# Fitting a nanobody to a DUF306 domain

The nanobody studied here covers a patch of strands and neighbouring loops on its target, a DUF306 domain-containing protein from Actinomycetes. This surface mixes charged and polar side chains with nonpolar ones, including two adjacent methionines.

Target sequence: MSACAAPQAGAAGTWGTDAQGKPQLVLADDGGLTGTDGCNRLVGSWELKDGTVQFGQVASTMMFCDGVDTWLSGLSTGRVDGSTLHILDVDGHEIGTLARS

Starting nanobody: QVQLVETGGGLVQPGGSLRLSCTASGFTSNVLMDNWVRQAPGKGLEWLSSIIIRNGTTLYADSVKGRFTISRDNAKNTLYLQMNSLQPDDTAVYFCAKVVDSGGRGGMDYWGQGTQVTVSS

Computed backbone of the complex, before any changes:
């Protein structure tokens, strides 16, 4: 009957905690990305390429929030490992993780 | 050149309503996201709501969900924030901010001067 092989079942969805000052990404099925680094709002795109999440042109607001670790703003690629999304920067260094929520 | 102007602020009693407007001019690049942000006296900036321009998705902070509604009128190049059930802790300067595509990662944002909203008996 239906035999659609979904691309990796772990990329689309919500990653991170819906909490003040905490990072969150929403990877929509249509390739859209929204989220927050805990301070600023993020908007962009994503796609799976060879098992790696490639984050497209991600733009954000440019606020300053005292005491907020905005590490997610450095995102470039991601790797899904079960219920964990590993976020890497442009140099390929892991900068943090987000749990599927 | 690029200008954002907020209007519609003022003094209102608890439980009241206001509609803020943000009129934009001078924008020639792609706007990716419209935002409302506020700053209460002595506090930092608080993001309230966004519209994602590509698909019209609206987003709200938990503190305003169900009370505030963001919308746009593209013909008038105007962004709105309908604020209902206002309470004293909604007192703040309210800003609109636009994130535009700058041709690279990070984007650029533009902010208005803000409009004061005061909720007081």

All structures and outcomes below are model predictions, untested by experiment. Numbering runs sequentially along each chain, without an antibody scheme, and residues belong to the nanobody unless marked as the target's.

At the start, the CDR1 and CDR2 loops mostly meet the target's strands, CDR3 lies along the target loop from Val58 to Met62, and framework residues surround target Met63. Each mutant is made from and compared with the baseline, the best design so far. Mutations carry forward only where stated.

## Mutant 1

Problem: In CDR2, Arg54 forms a salt bridge with target Asp30, while Thr57 and Thr58 make no steady contact. What does Arg54→Phe/Thr57→Asn/Thr58→Ile do?

Solution: The mutant ranks far worse and has no reliable pose. Phenylalanine cannot pair with a carboxylate, a plausible cause, although the other mutations may contribute.

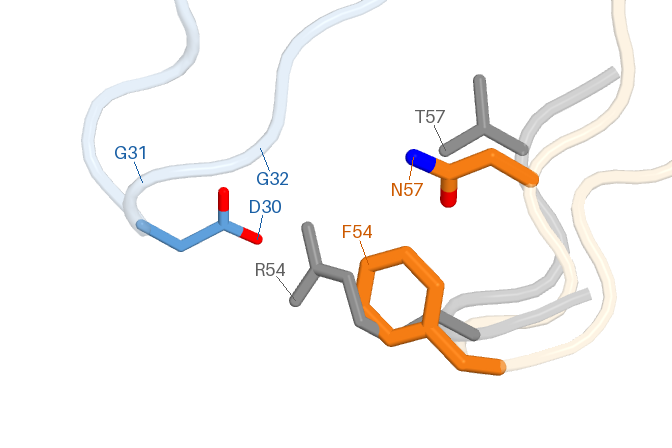
Arg54→Phe/Thr57→Asn near target Asp30, with old side chains gray, new ones orange and target residues blue. The close-ups each come from a single predicted structure, whose polar contacts are dashed; only those that persist from model to model count as bonds in the text.

## Mutant 2

Problem: Also in CDR2, Gly56 has no lasting contact and Leu59 rests against target Thr34. How does Gly56→Asp/Leu59→Gln fare?

Solution: The modelled interface improves, and both mutations enter the baseline. Gln59 hydrogen-bonds to target Thr34 and Arg41, Asp56 finds no steady partner, and Ile52 loses contact with target Val43. An amide probably suits this polar spot better than leucine does.

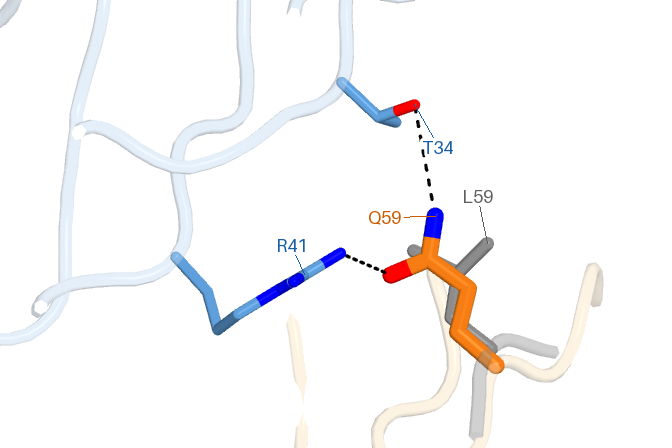
Leu59→Gln beside target Thr34 and Arg41.

## Mutant 3

Problem: Arg54 pairs with target Asp30. In CDR3, Gly107 grazes target Ala59 and Met62, while Asp109 lies against target Thr61 and Met62, hydrogen-bonding to the latter's backbone. What follows from Arg54→Lys/Gly107→Pro/Asp109→Phe?

Solution: It scores far below the baseline and cannot be placed confidently. Lysine keeps the charge, so suspicion falls more on the removed hydrogen-bond acceptor or on proline's rigid backbone.

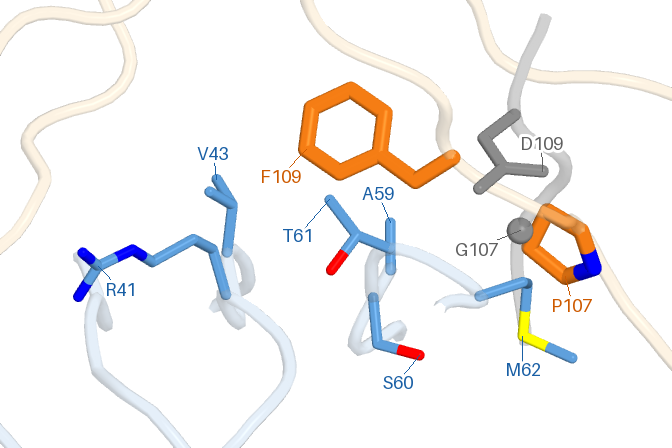
Gly107→Pro/Asp109→Phe near target Ala59 through Met62.

## Mutant 4

Problem: Arg54→Pro/Gly104→Arg/Asp109→Ile alters the partners of target Asp30 and Met62, plus a CDR3 glycine whose backbone hydrogen-bonds to target Gln57. What is the effect?

Solution: The design is greatly inferior by the score, with an uncertain pose. Neither proline nor isoleucine can reproduce the polar contact it replaces, which may explain the drop.

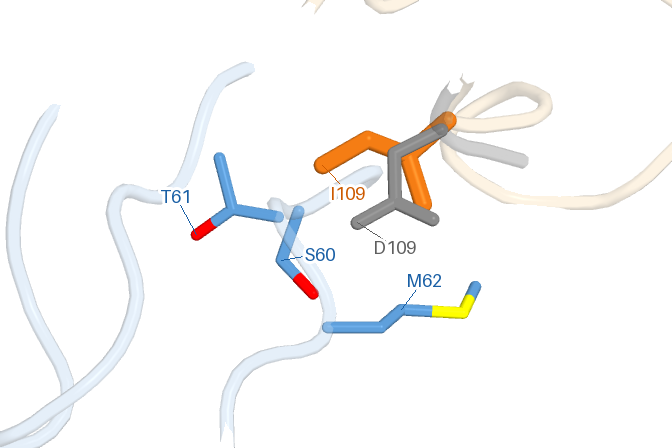
Asp109→Ile laid onto the baseline pose, by target Ser60, Thr61 and Met62.

## Mutant 5

Problem: In CDR3, Asp101 lacks a steady contact, and Gly106 only skims target Val58, Ala59 and Ser60. How does Asp101→Asn/Gly106→Ile compare?

Solution: It ranks about the same, so the baseline stands. Asn101 brushes target Gln57 and Ile106 leans on target Met62, but the added contact brings no evident net gain.

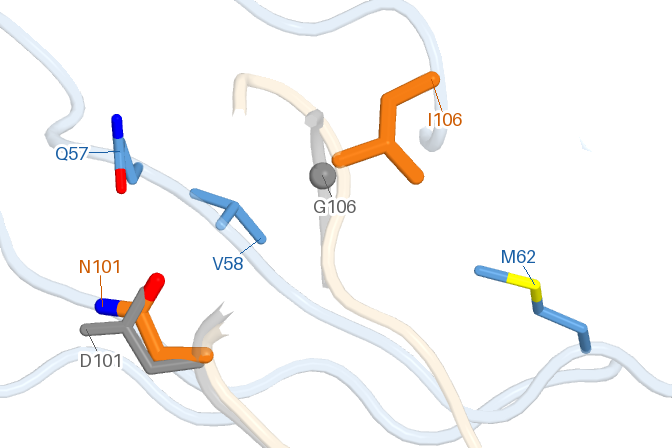
Asp101→Asn/Gly106→Ile with target Gln57, Val58 and Met62.

## Mutant 6

Problem: Arg54 bridges to target Asp30, and Asp109 bonds to the backbone of target Met62. Where does Arg54→Gly/Asp109→Tyr rank?

Solution: It ranks far worse, and no dependable pose emerges. Glycine gives up the salt bridge and tyrosine may crowd the target loop; either could be responsible.

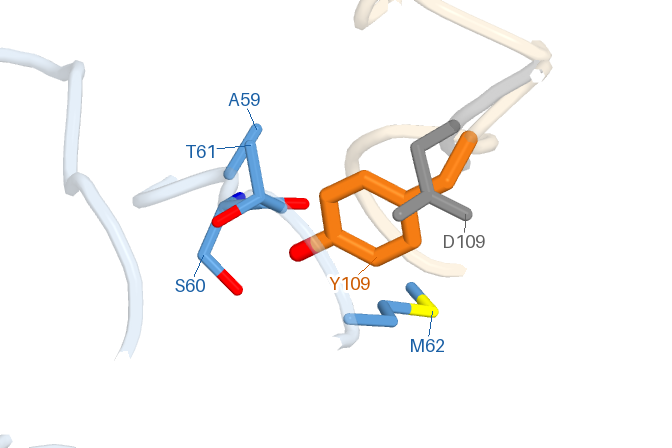
Asp109→Tyr overlaid on the baseline pose, near target Ala59 through Met62.

## Mutant 7

Problem: Gly104 bonds to target Gln57, Gly106 skims target Val58 through Ser60, and Asp109 holds target Thr61 and Met62. What comes of Gly104→Ala/Gly106→Asp/Asp109→Arg?

Solution: The modelled interface deteriorates sharply, leaving the placement uncertain. Losing two glycines may restrict CDR3, and arginine's side chain cannot accept a hydrogen bond as aspartate's does.

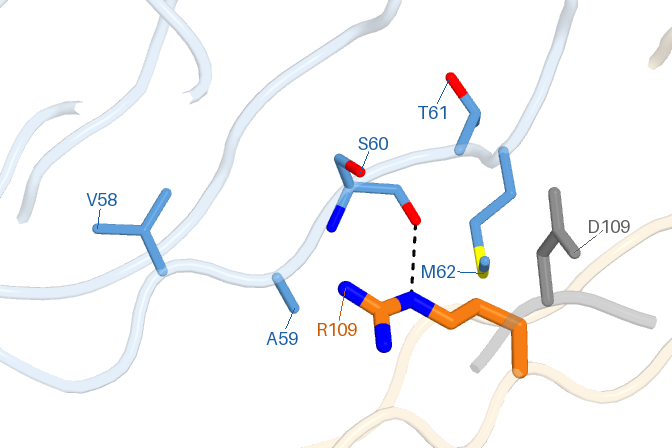
Asp109→Arg alongside target Val58 through Met62.

## Mutant 8

Problem: Asn35 in CDR1 lightly touches target Arg41 and Thr61, Asp101 has no steady partner, and Asp109 bonds to target Met62. What about Asn35→Thr/Asp101→Leu/Asp109→Ala?

Solution: This mutant scores below the baseline. Thr35 meets target Thr61, Leu101 meets target Gln57, and Trp111 gains packing and a backbone hydrogen bond at target Thr61. Ala109 still lies against target Thr61 and Met62, but without its hydrogen bond, and Gln59 loses its bond to target Thr34. Those polar losses seem to outweigh the gains.

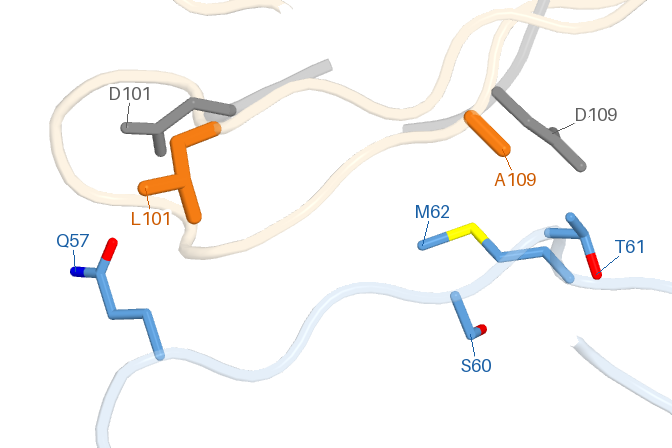
Asp101→Leu/Asp109→Ala with target Gln57, Thr61 and Met62.

## Mutant 9

Problem: Asn30 in CDR1 makes no steady contact, whereas Gln59 hydrogen-bonds to target Thr34 and Arg41. How does Asn30→Thr/Gln59→Leu perform?

Solution: It is inferior by the score. Thr30 remains unengaged and Leu59 merely grazes target Arg41. Together with mutant 2, this suggests that glutamine's hydrogen bonds matter.

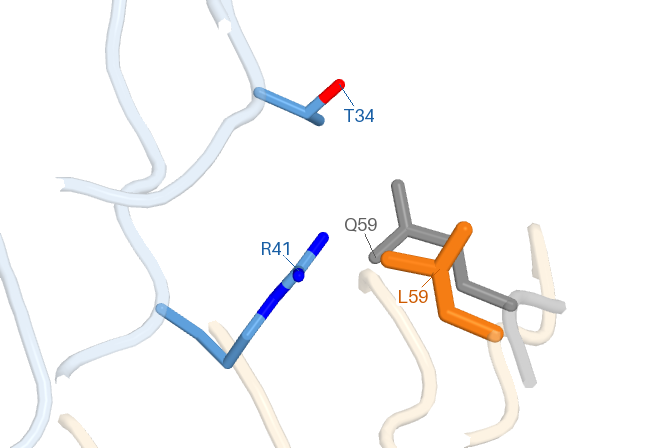
Gln59→Leu beside target Thr34 and Arg41.

## Mutant 10

Problem: Asn35 just reaches target Arg41 and Thr61, and Asp101 holds nothing steadily. What happens with Asn35→Gln/Asp101→Ser?

Solution: The design ranks far worse and lacks a trustworthy pose. Glutamine's extra length may fit poorly, but the contacts do not explain so large a drop.

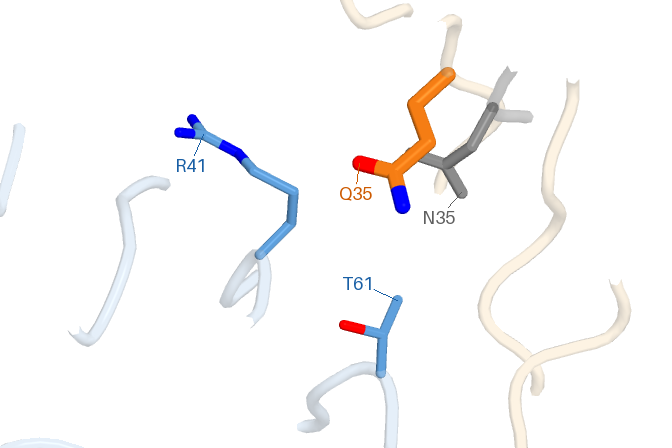
Asn35→Gln near target Arg41 and Thr61.

## Mutant 11

Problem: In CDR3, Val100 brushes target Ala59, next to the unengaged Asp101. What does Val100→Leu/Asp101→Glu bring?

Solution: It scores far below the baseline, with no clear placement. Both mutations preserve side-chain character, and the contacts offer no explanation; a change in loop shape is possible.

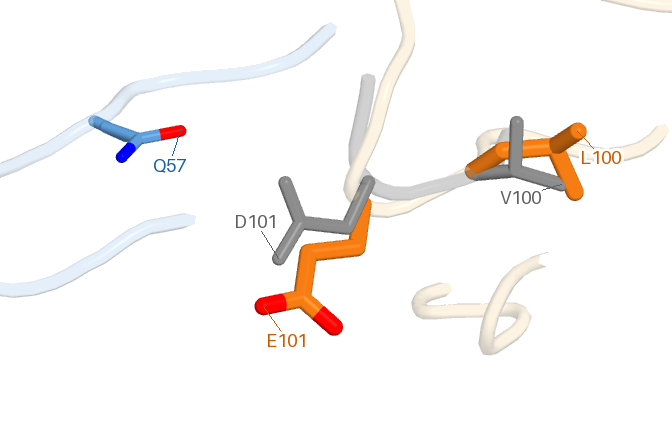
Val100→Leu/Asp101→Glu superimposed on the baseline pose, with target Gln57.

## Mutant 12

Problem: Asn35 grazes target Arg41 and Thr61, and Ile52 in CDR2 sits against target Thr34. How does Asn35→Tyr/Ile52→Leu turn out?

Solution: The modelled interface deteriorates greatly, and the pose is doubtful. A ring may be too large at position 35, though leucine's different branching could also matter.

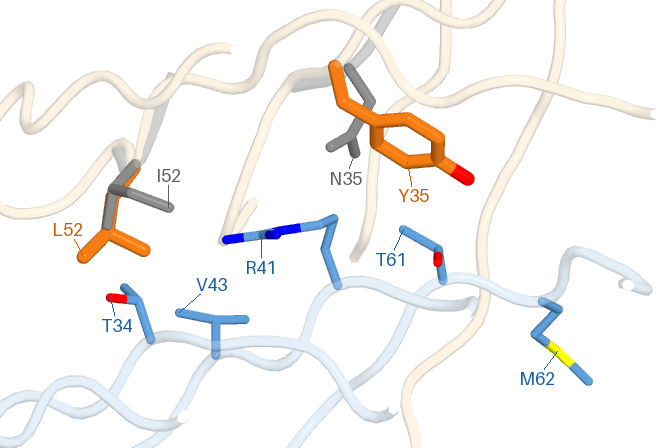
Asn35→Tyr/Ile52→Leu among target Thr34, Arg41, Val43 and Thr61.

## Mutant 13

Problem: Val99 in CDR3 nestles against target Ala59, Ser60 and Thr61, and Gly104's backbone bonds to target Gln57. What results from Val99→His/Gly104→Lys?

Solution: The mutant is far inferior by the score and has no reliable placement. Histidine may be too bulky and polar for valine's niche, and lysine may constrain the loop.

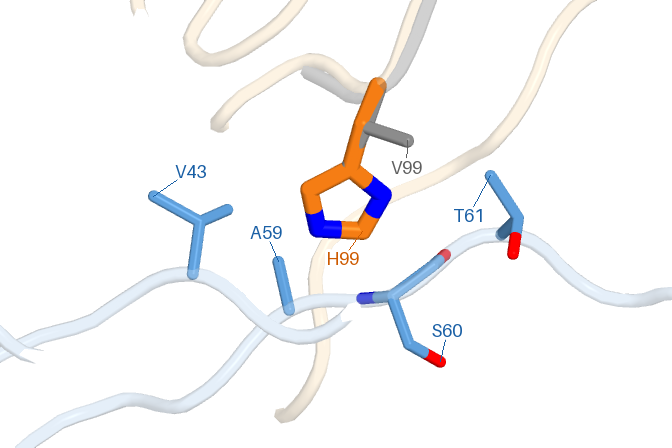
Val99→His laid onto the baseline pose, by target Ala59, Ser60 and Thr61.

## Mutant 14

Problem: Asn35 has only slight contact with target Arg41 and Thr61, as does Gly107 with target Ala59 and Met62. How does Asn35→Ile/Gly107→Trp fare?

Solution: It scores above the baseline and replaces it. Ile35 presses on target Thr61, and Trp107 lies across target Gln57 and Ala59. Burying more surface probably helps, though this pair cannot show which mutation contributes more.

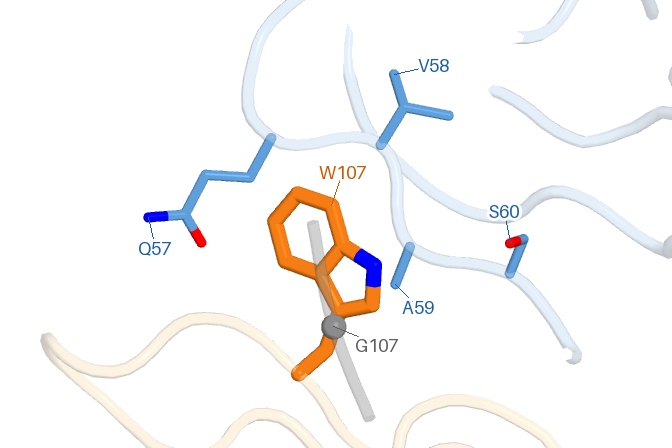
Gly107→Trp with target Gln57 through Ser60.

## Mutant 15

Problem: In CDR1, Met33 rests on target Arg41 and Val43, and Ile35 on target Thr61. What does Met33→Leu/Ile35→His do?

Solution: It ranks far worse, without a credible pose. Leucine may lack methionine's flexible reach, and histidine, like glutamine and tyrosine earlier, may be oversized for position 35.

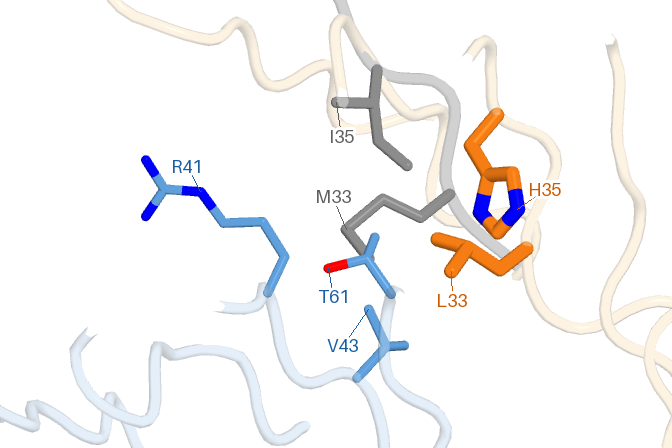
Met33→Leu/Ile35→His near target Arg41, Val43 and Thr61.

## Mutant 16

Problem: Ile52 contacts target Thr34, while Asp109 engages target Thr61 and Met62. Where does Ile52→Thr/Asp109→Ile land?

Solution: It scores far below the baseline, and its pose is unresolved. Threonine offers less nonpolar surface and isoleucine's side chain cannot hydrogen-bond, so both may carry a cost.

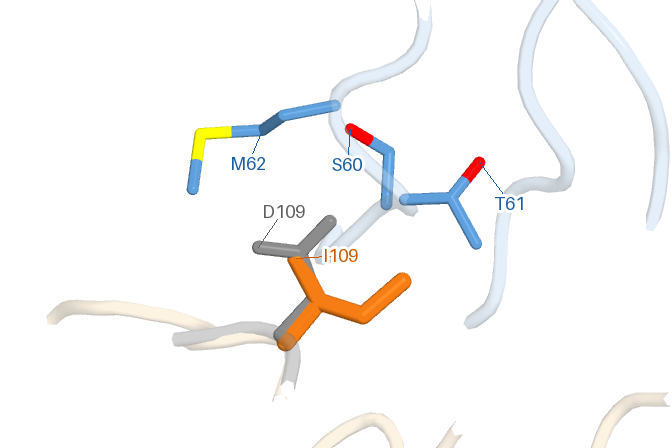
Asp109→Ile overlaid on the baseline pose, beside target Ser60, Thr61 and Met62.

## Mutant 17

Problem: Asp101 now brushes target Gln57, Trp107 covers target Gln57 and Ala59, and Asp109 bonds to target Met62. What follows from Asp101→Lys/Trp107→Ala/Asp109→Ile?

Solution: The modelled interface deteriorates severely, with no convincing placement. Removing both the ring and the hydrogen bond likely leaves CDR3 poorly anchored, and the charge reversal's role is unknown.

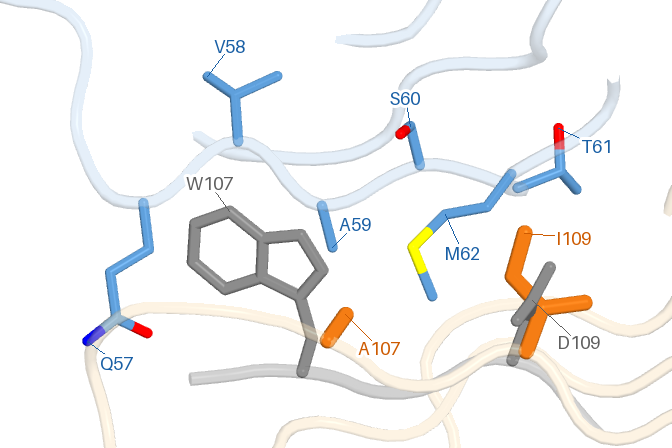
Trp107→Ala/Asp109→Ile superimposed on the baseline pose, along target Gln57 through Met62.

## Mutant 18

Problem: Val31 in CDR1 has no steady contact, Ile35 presses on target Thr61, and Asp101 grazes target Gln57. How does Val31→Ile/Ile35→Asn/Asp101→Glu compare?

Solution: It is superior by the score and becomes the baseline. Ile31 and Glu101 have no steady partners, Asn35 only skims target Arg41 and Thr61, and Leu32 loses contact with target Val43, so the contacts do not explain the gain. In hindsight, Trp107 seems the likelier help in mutant 14 and Leu100 the likelier harm in mutant 11, though the backgrounds differ.

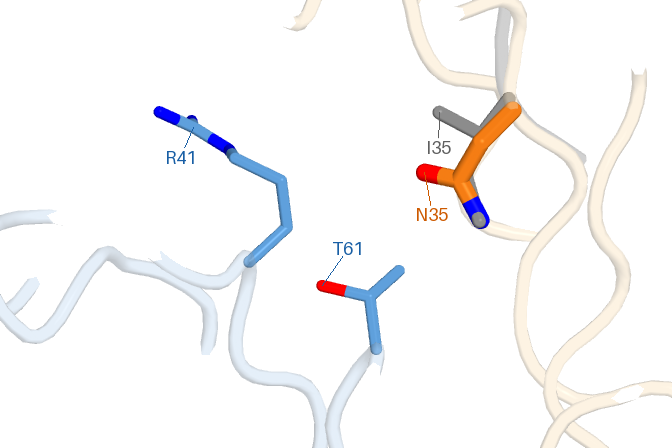
Ile35→Asn beside target Arg41 and Thr61.

## Mutant 19

Problem: Met33 lies on target Arg41 and Val43, Arg54 pairs with target Asp30, and Gly106 now brushes target Gln57. What comes of Met33→Phe/Arg54→Glu/Gly106→Leu?

Solution: The mutant ranks far worse and cannot be positioned reliably. Glutamate would be expected to repel target Asp30, and the two bulkier side chains may add crowding.

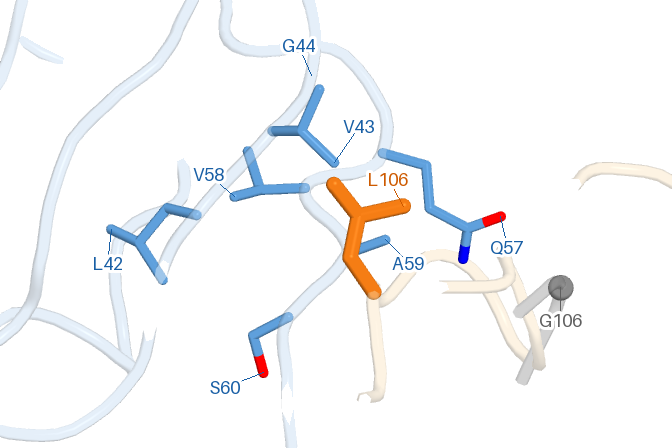
Gly106→Leu laid onto the baseline pose, near target Val43 and Gln57 through Ser60.

## The resulting design

The best design overall is mutant 18, which ranks far better than the start and differs from it by Val31→Ile/Gly56→Asp/Leu59→Gln/Asp101→Glu/Gly107→Trp. Its interface is predicted with confidence.

Final nanobody: QVQLVETGGGLVQPGGSLRLSCTASGFTSNILMDNWVRQAPGKGLEWLSSIIIRNDTTQYADSVKGRFTISRDNAKNTLYLQMNSLQPDDTAVYFCAKVVESGGRGWMDYWGQGTQVTVSS

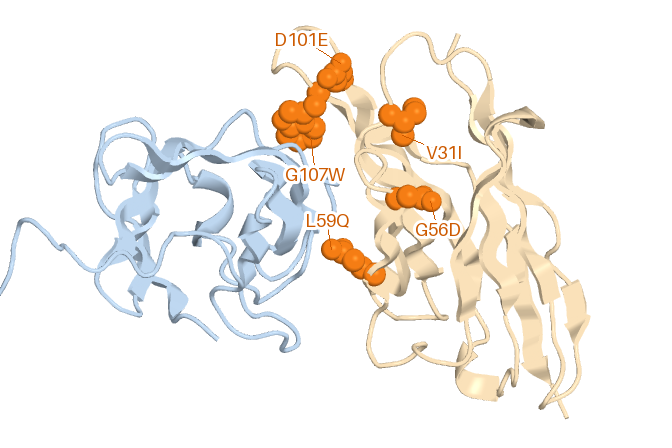
The final complex, with the target pale blue, the nanobody pale orange and side chains that differ from the start as orange spheres.

## What does this target want from a binder?

Because mutations always came in groups, the preferences at single positions are inferences. Around the strands, the predictions favor matched polar partners: Arg54 opposite target Asp30, and Gln59 hydrogen-bonding to target Thr34 and Arg41. Nonpolar Met33, Trp47 and Ile52 together cover target Arg41, Val43 and Thr34.

Along the target loop, they favor compact Val99 against target Ala59 through Thr61, and Asp109 as a short hydrogen-bond acceptor for the backbone of target Met62. A large aromatic suits position 107: in the final model, tryptophan covers target Gln57, Ala59, Ser60 and Met62 and hydrogen-bonds to the backbone of target Val58. Hydrophobic framework residues Val37, Leu45 and Trp111 enclose target Met63. These were never varied, nor was Asp62, which sits near the like charge of target Asp18.

The predictions disfavor every mutant that replaces Arg54 or Asp109, as well as those placing glutamine, histidine or tyrosine at position 35, where asparagine and isoleucine are accommodated. Replacing Met33, Ile52, Val99, Val100 or Gly104 also accompanies large drops. The favored designs keep these residues while adding hydrogen bonds at the target's polar strand surface and broad packing along its loop.